Researcher: The binder covers a mostly helical face of a DUF559 domain-containing protein from Alphaproteobacteria, where hydrophobic side chains lie among charged ones.

The target is: MSRSDRAAARNVAVLRARALRRTPSLPEGLLWQVLRTRPGDLKFRFQHPFERCTVDFYCPAARMVVEVDGDSHTMGSNPQRDAARDRWLATKGLHVLRFDAADVLRDVESVLRAILLAARR

The starting antibody Fv is: VH: EVQLQQSGPGLVKPSQTLSLTCAISGDSISAKFSLWNWIRQSPSRGLEWLGRTFYDNGWSNDYAVSVKSRITINPDTSKNQFSLQLNSVTPEDTAVYYCARRMLIKLSGGLTQKEAVWGQGTMVTVSS VL: QAVVTQPASVSGSPGQSITISCTGTSSDVELLNLVSWYQQHPGKAPKLIIYEVSKRPSGISYRFSGSKSGNTASLTISGLQAEDEANYYCSSFSGRFSFGGGTKVTVL

The two are predicted to dock like this:
């Protein structure tokens, strides 16, 4: 693959991320407010695109994805779709942490501690 | 610009319920990314967060552990206001009570918390 | 649970610089990355003067600056003026307010 082909592929990925990026929910916004400060010297990326999906938060150094799930009103297809998404991410060597939106809103401090603990393994 | 106007009685007898109201102008109580707080202050205890209410696909509340068994915060969307009720008060609940909005400011790529708007304060004395 | 501790008072003469400390627990220093500072004059509501350690809201004098090292955040007031005499509070939580005990600044 030529150098210009790789540059074009990167440009498409950037444009796709911009087109898919959405207004965060309140719990996602609260968690991003914390994660953007590089806690534990870890850099997080918000709404990071991968080949098949966009994840809420991605830490490259820890190869870790962090997801904030909405309330339980979502029908049962969400748990099975989440599991399939998590399996795909695992095939890419990524560790997925999931937190309920209510837990983020109630106690973002404990969520951060769990994330930092998991990032250190 | 958002302004918060407080109302409610300044004298409450022990064992009764303290009840205050915070009226909002310049924005909706249901505005996304707004957190509606009650905070109190006494000379001996300083500033103390009591709790908050907010709308995010439904109304939710979050209360400080120290008052969780006695406090209720209720939004009223029709009047664009929110209330504080604190049950079974004692003289230790004597304080200036503030309502406050903390808003997460939406920015491209995420949110940043940078602004709080406070009500004028209400002195509440708990005494027989 | 209290996260931060402040000295009860700090004093300085006009024109001097003073620093107020806000010390967190050693177990969660990363939450100090979200520390805010409030100024309160008697009879008035608290006023936000610093957020996210070192950022100033619009309208806040450059004489107010913030910093953080380890588990201690600091507010520095340079060029101390009489109107800076007030109580100052730090807060380390972004979703909940967890205030320090406050610091009375006296201008001598």
């Amino acid at each position: 693959m030529s150098r210009s082909d790789r540059a074009a592929a990167r440009n498409v990925a950037v444009l796709r991320a911009r087109a898919l990026r959405r207004t965060p929910s309140l719990p996602e916004g609260l968690l991003w407010q914390v994660l953007r400060t590089r806690p534990g010297d870890l850099k997080f990326r918000f709404q990071h695109p991968f080949e098949r999906c966009t994840v809420d938060f991605y830490c490259p150094a820890a190869r870790m994805v962090v997801e904030v799930d909405g309330d339980s009103h979502t029908m049962g297809s969400n748990p099975q779709r989440d599991a399939a998404r998590d399996r795909w991410l695992a095939t890419k060597g990524l560790h997925v942490l999931r937190f309920d939106a209510a837990d983020v809103l109630r106690d973002v401090e404990s969520v951060l501690r769990a994330i930092l603990l998991a990032a250190r393994r | 610009e958002v302004q918060l106007q407080q109302s409610g009685p300044g004298l409450v007898k022990p064992s009764q319920t303290l009840s205050l109201t915070c009226a909002i102008s310049g924005d909706s109580i249901s505005a996304k990314f707004s957190l509606w707080n009650w905070i109190r202050q006494s000379p001996s205890r300083g500033l103390e967060w009591l709790g908050r209410t907010f709308y995010d696909n439904g109304w939710s509340n979050d209360y400080a552990v120290s008052v969780k068994s006695r406090i209720t915060i209720n939004p009223d969307t029709s009047k664009n206001q929110f209330s504080l009720q604190l049950n079974s008060v004692t003289p230790e609940d004597t304080a200036v009570y503030y309502c406050a909005r903390r808003m997460l400011i939406k920015l491209s790529g995420g949110l940043t918390q940078k602004e709080a708007v406070w009500g004028q304060g209400t002195m509440v004395t708990v005494s027989s | 649970q209290a996260v931060v501790t402040q000295p009860a008072s700090v004093s300085g003469s006009p024109g001097q610089s003073i620093t107020i400390s806000c010390t967190g627990t050693s177990s969660d220093v990363e939450l100090l990355n979200l520390v805010s500072w409030y100024q309160q004059h008697p009879g008035k509501a608290p006023k936000l003067i610093i957020y996210e350690v070192s950022k100033r809201p619009s309208g806040i004098s450059y004489r107010f600056s913030g910093s953080k090292s380890g588990n201690t955040a600091s507010l520095t007031i340079s060029g101390l003026q009489a109107e800076d005499e007030a109580n100052y509070y730090c807060s380390s939580f972004s979703g909940r307010f967890s205030f320090g005990g406050g610091t009375k600044v006296t201008v001598l």

Numbering runs sequentially along each chain, with H: and L: marking the antibody's heavy and light residues. What kind of evidence is there?

Modeller: Every structure and binding outcome here is a computational prediction, not a measurement.

Researcher: Take H:Leu35 to Ser, H:Gly110 to Ser and L:Leu31 to Val. The first two graze target Leu26 and Trp32 respectively, while L:Leu31 rests against target Glu109 and Leu112.

Modeller: This mutant is expected to be a much weaker binder, with no reliable placement. Shortening both leucines may remove useful packing.

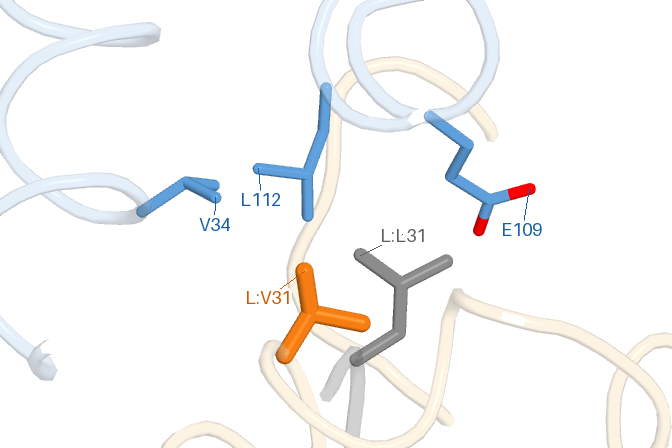
L:Leu31 to Val near target Val34, Glu109 and Leu112, with the old side chain gray, the new one orange and target residues blue. These views use one predicted model apiece and draw its polar contacts as dashes; a bond that most other predictions lack is treated as absent in the text.

Researcher: What about H:Phe33 to Ile, H:Phe54 to Tyr and H:Leu111 to Tyr? Both phenylalanines cover target Leu26, H:Phe54 also meets Leu105, and H:Leu111 lies against Pro24 and Gly29.

Modeller: The modelled interface deteriorates sharply, and the docking becomes uncertain. Side-chain shape may matter around target Leu26.

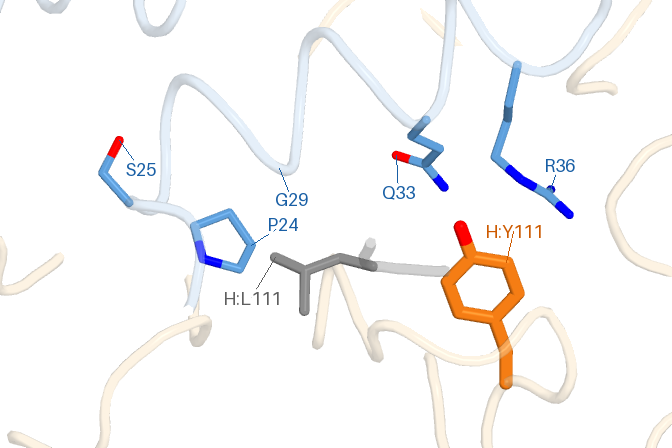
H:Leu111 to Tyr near target Pro24 and Gly29, overlaid on the earlier pose.

Researcher: And H:Lys106 to Arg, L:Asn33 to Gln and L:Arg96 to Gln? They hydrogen-bond to target Thr23, Thr37 and the Arg106 backbone, respectively.

Modeller: The mutant is predicted to bind far more weakly. No dependable complex emerges, perhaps because hydrogen bonds are sensitive to side-chain length.

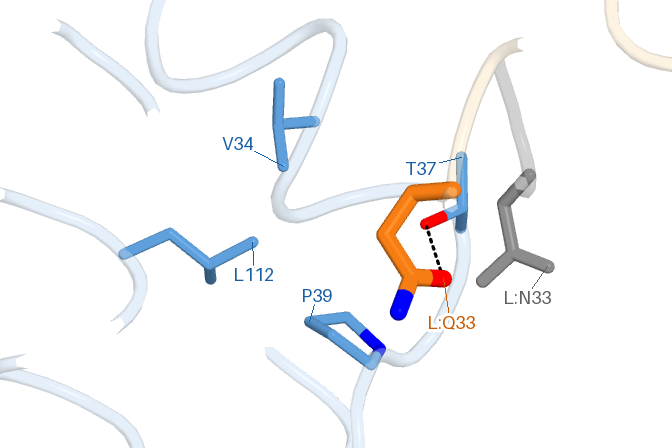
L:Asn33 to Gln beside target Thr37 and Pro39.

Researcher: Consider H:Leu104 to Glu with L:Glu30 to Thr. The leucine touches target Leu26, and the glutamate lies along Pro39 and Leu116.

Modeller: That pair is predicted to be strongly deleterious, leaving the binding mode unresolved. A charge beside target Leu26 could be costly, and threonine has less reach than glutamate.

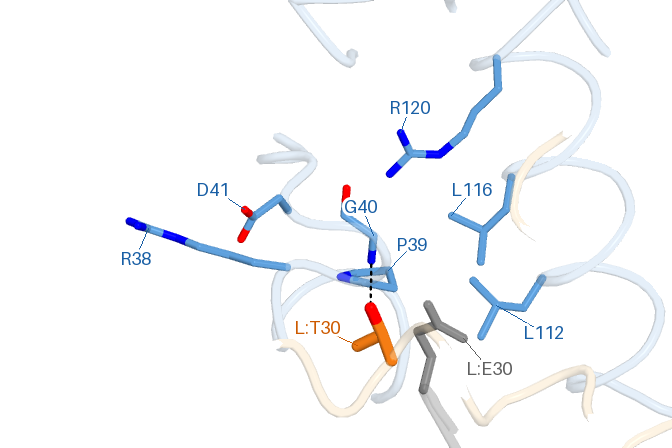
L:Glu30 to Thr near target Pro39 and Leu116.

Researcher: How about H:Asp56 to Tyr, L:Asp28 to Ser and L:Arg96 to Lys? H:Asp56 touches target Leu26. L:Asp28 pairs with Arg113 but sits near like-charged Glu109, and L:Arg96 bonds to the Arg106 backbone.

Modeller: The modelled interface improves, making this the current lead. The tyrosine spreads across target Leu26, Pro27, Ala101 and Leu105, a hydrophobic patch that plausibly suits a ring better than a carboxylate. The serine sheds both the repulsion and the salt bridge, and the lysine only brushes Arg106. Their separate contributions are unknown.

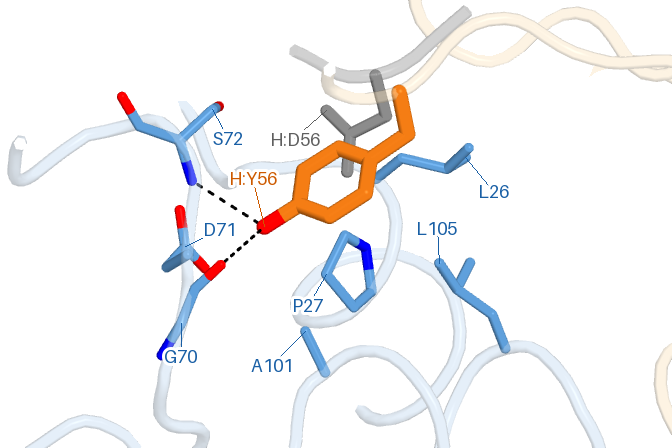
H:Asp56 to Tyr among target Leu26, Pro27, Ala101 and Leu105.

Researcher: What of H:Arg52 to Thr and H:Phe54 to Leu? The arginine bonds to the target's Leu105 backbone, and the ring covers Leu26 and Leu105.

Modeller: A much weaker binder is expected, without a trustworthy pose. Both replacements are smaller and may fall short of target Leu105.

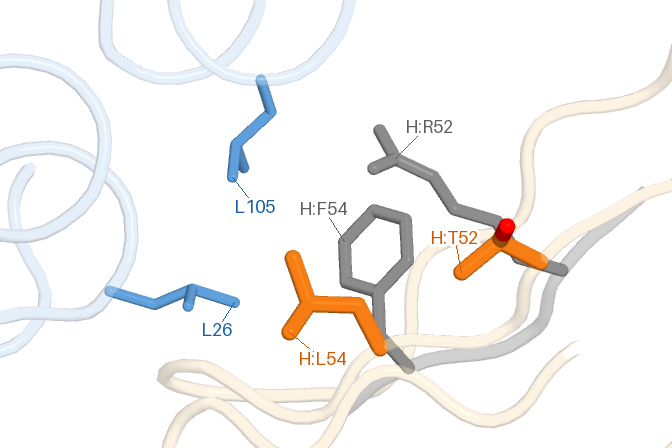
H:Arg52 to Thr and H:Phe54 to Leu near target Leu26 and Leu105, overlaid on the earlier pose.

Researcher: Take H:Phe54 to Glu, H:Tyr56 to Trp and L:Leu34 to Ser. The rings share the target's Leu26 patch, and the leucine meets Val34 and Thr37.

Modeller: These are predicted to be highly deleterious, and no clear docking remains. Two hydrophobic contacts turn polar, so tryptophan cannot be judged separately.

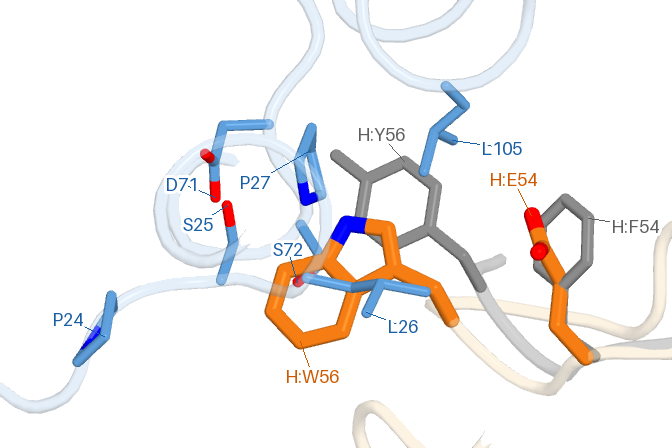
H:Phe54 to Glu and H:Tyr56 to Trp near target Leu26, Pro27 and Leu105, overlaid on the earlier pose.

Researcher: And H:Lys32 to Val, L:Ser27 to Tyr and L:Leu31 to Lys? H:Lys32 bonds to the target's Pro24 backbone and touches Ser25. L:Ser27 skims Glu109 and Arg113, while L:Leu31 contacts Val34 and Glu109.

Modeller: The modelled interface deteriorates badly, and the placement is unreliable. Despite the nearby acid, position L:31 may need leucine's shape more than a positive charge.

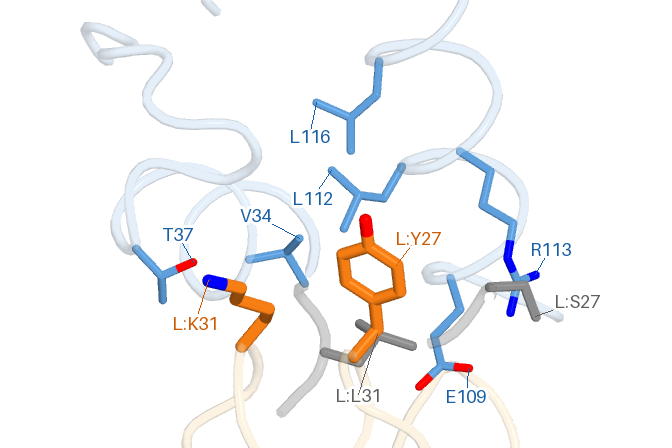
L:Leu31 to Lys and L:Ser27 to Tyr near target Val34, Glu109 and Arg113.

Researcher: Consider L:Ser27 to His, at that same light contact, with L:Glu52 to Trp, which replaces the salt-bridge partner of target Arg36.

Modeller: This mutant is predicted to bind much more weakly. Tryptophan settles against target Gln33, histidine grazes Arg113, and the pose shifts. H:Phe33 leaves Pro24, while H:Arg52 and L:Glu30 lose their bonds to the target backbone. The salt bridge may help hold the orientation.

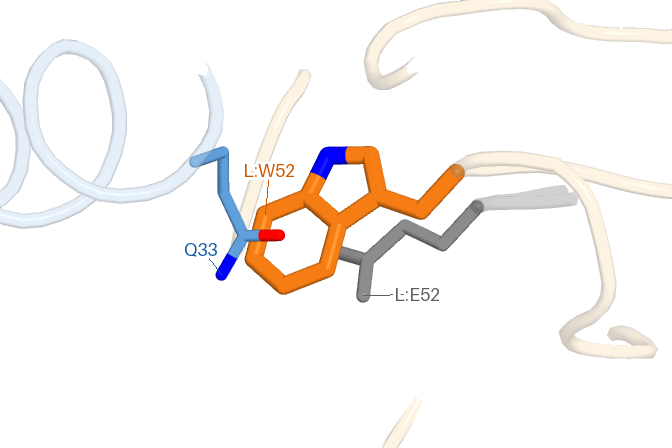
L:Glu52 to Trp beside target Gln33, with the old binder overlaid on the new pose.

Researcher: What about H:Phe54 to Leu, L:Ser28 to Gly and L:Ser94 to Asp? The ring covers target Leu26 and Leu105. Both serines brush Glu109, and L:Ser94 also brushes Val108.

Modeller: The combination is predicted to be severely deleterious, with no settled complex. Losing the ring or placing an acid near target Glu109 could each contribute.

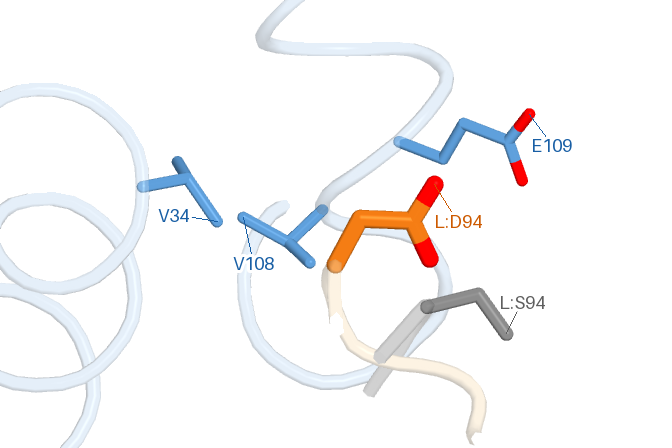
L:Ser94 to Asp near target Val108 and Glu109.

Researcher: How about H:Ile105 to Leu and H:Lys106 to Val? In the current lead, the isoleucine skims target Gln33, and the lysine skims Arg21 and Arg22.

Modeller: The mutant is expected to be a stronger binder and becomes the current lead. The leucine's backbone hydrogen-bonds to target Gln33, and valine nestles against Pro24 and Gly29. Removing a positive charge near the arginines may also help.

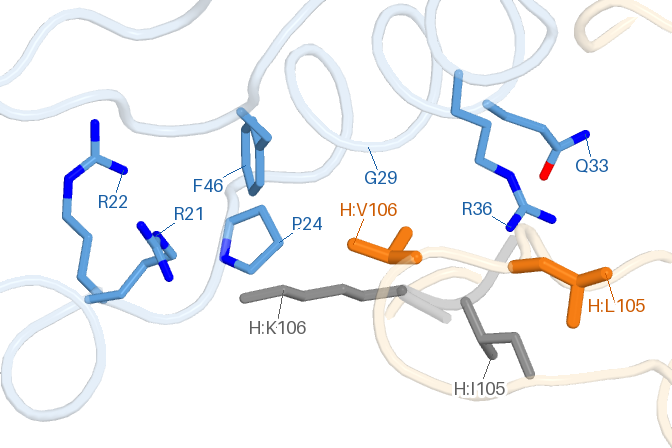
H:Ile105 to Leu and H:Lys106 to Val near target Pro24, Gly29 and Gln33.

Researcher: And L:Ser28 to Thr with L:Leu31 to Tyr? The serine now has no lasting contact, and the leucine leans on target Glu109.

Modeller: The modelled interface deteriorates greatly. Neither new residue holds a contact, and H:Leu104 leaves target Leu26. Leucine's fit at L:31 may support the wider interface.

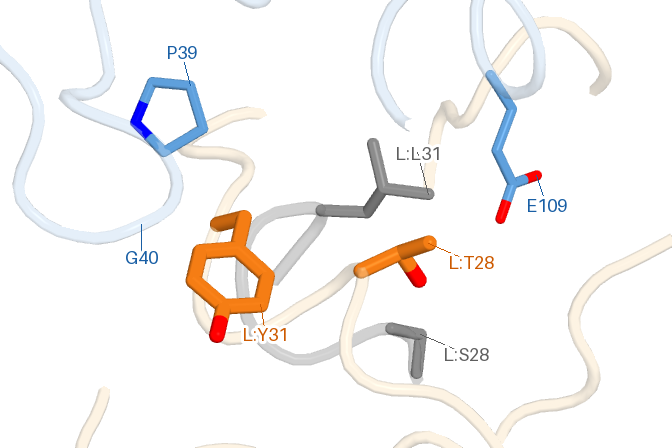
L:Leu31 to Tyr and L:Ser28 to Thr with target Pro39, Gly40 and Glu109, the old binder overlaid on the new pose.

Researcher: Take H:Leu104 to Thr and L:Asn33 to Tyr. The leucine touches target Leu26 and Leu30, and the asparagine touches Thr37.

Modeller: This one is predicted to bind more weakly. Threonine keeps the same neighbours but is more polar. Tyrosine reaches target Pro39 and Leu112, possibly displacing L:Glu30, which loses Pro39 and its bond to the Gly40 backbone.

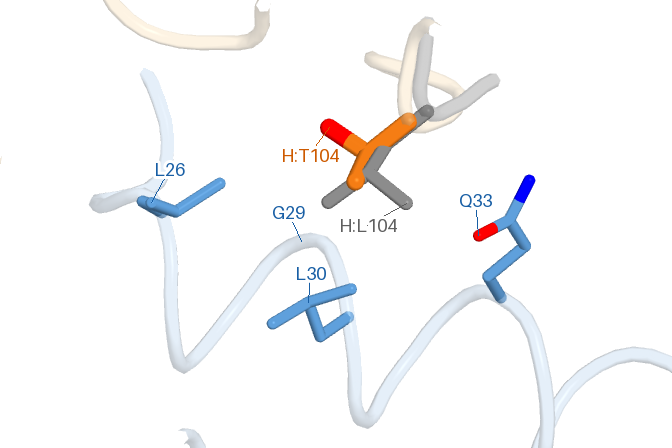
H:Leu104 to Thr near target Leu26 and Leu30.

Researcher: What of H:Phe33 to Lys, L:Ser94 to Asp and L:Lys96 to Arg? The ring covers target Pro24 and Leu26. The serine grazes Leu30, Val34, Val108 and Glu109, and L:Lys96 now bonds to the Arg106 backbone.

Modeller: A far weaker binder is expected. The new lysine and arginine make only glancing contacts, and aspartate faces like-charged target Glu109. L:Asn33 gains a bond to Thr37, but H:Lys32 loses its bond to Pro24. Lost packing and repulsion are plausible causes.

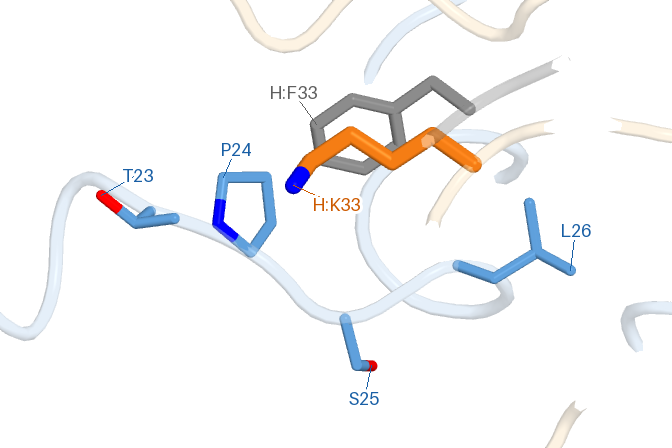
H:Phe33 to Lys near target Pro24 and Leu26.

Researcher: Consider H:Lys32 to Ser and H:Leu105 to Glu. The lysine touches target Thr23 and bonds to the Pro24 backbone, while the leucine's backbone bonds to Gln33.

Modeller: The pair is predicted to be roughly neutral, so the current lead stays. Both bonds disappear, and H:Leu104 leaves target Leu26. The contacts do not explain this tolerance.

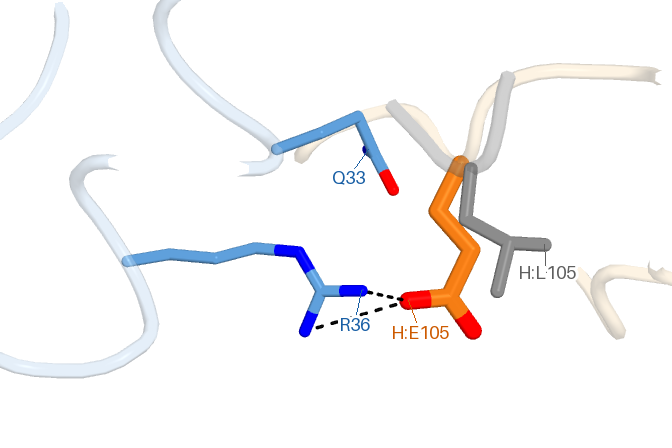
H:Leu105 to Glu near target Gln33 and Arg36.

Researcher: And H:Asn57 to Lys, H:Leu104 to Val and L:Ser94 to Val? The asparagine skims target Asp71, the leucine meets Leu26 and Leu30, and the serine grazes the area around Val108.

Modeller: Together they are predicted to be beneficial, giving a new current lead. Lysine lies against target Asp71, whose charge complements it. H:Val104 adds Gly29 and Gln33 to its neighbours, and L:Val94 sits against Val108. Compact nonpolar side chains seem to fit both sites, though no swap is isolated.

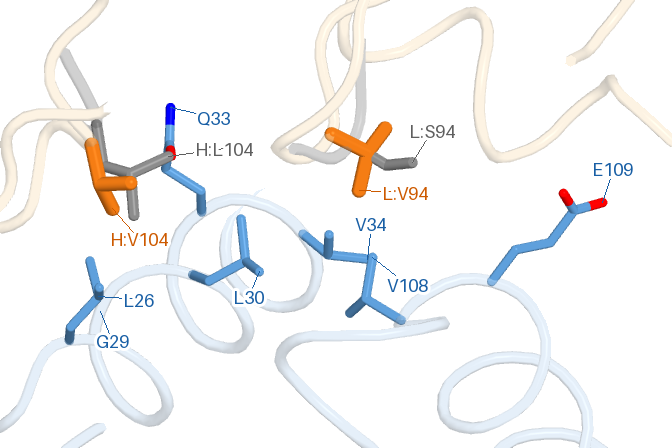
H:Leu104 to Val and L:Ser94 to Val near target Leu26, Leu30, Gln33 and Val108.

Researcher: Which design is best overall?

Modeller: That last mutant, predicted to bind far more tightly than the start, with a confidently modelled interface. It carries H:Tyr56, H:Lys57, H:Val104, H:Leu105, H:Val106, L:Ser28, L:Val94 and L:Lys96.

Its sequence is: VH: EVQLQQSGPGLVKPSQTLSLTCAISGDSISAKFSLWNWIRQSPSRGLEWLGRTFYYKGWSNDYAVSVKSRITINPDTSKNQFSLQLNSVTPEDTAVYYCARRMVLVLSGGLTQKEAVWGQGTMVTVSS VL: QAVVTQPASVSGSPGQSITISCTGTSSSVELLNLVSWYQQHPGKAPKLIIYEVSKRPSGISYRFSGSKSGNTASLTISGLQAEDEANYYCSSFVGKFSFGGGTKVTVL

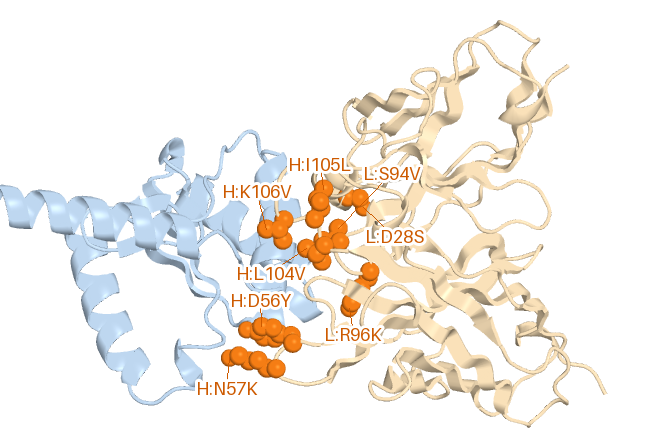
The whole final complex, with the target pale blue, the binder pale orange and changed side chains as orange spheres.

Researcher: What does this target want from a binder?

Modeller: The predictions favor hydrophobic cover around target Leu26 and Leu105, from rings at H:33, H:54 and H:56 and valine at H:104. They also favor valine at L:94 against Val108, leucines at L:31 and L:34, and lysine at H:57 beside Asp71. Polar anchors complete the interface: L:Glu52 pairs with target Arg36, while H:Arg52, L:Glu30 and L:Lys96 bond to the target backbone.

Because the swaps come in groups, the cautions are inferences. Avoid charges against target Leu26, acids near Glu109, and bulky rings at L:31, L:33 or L:52.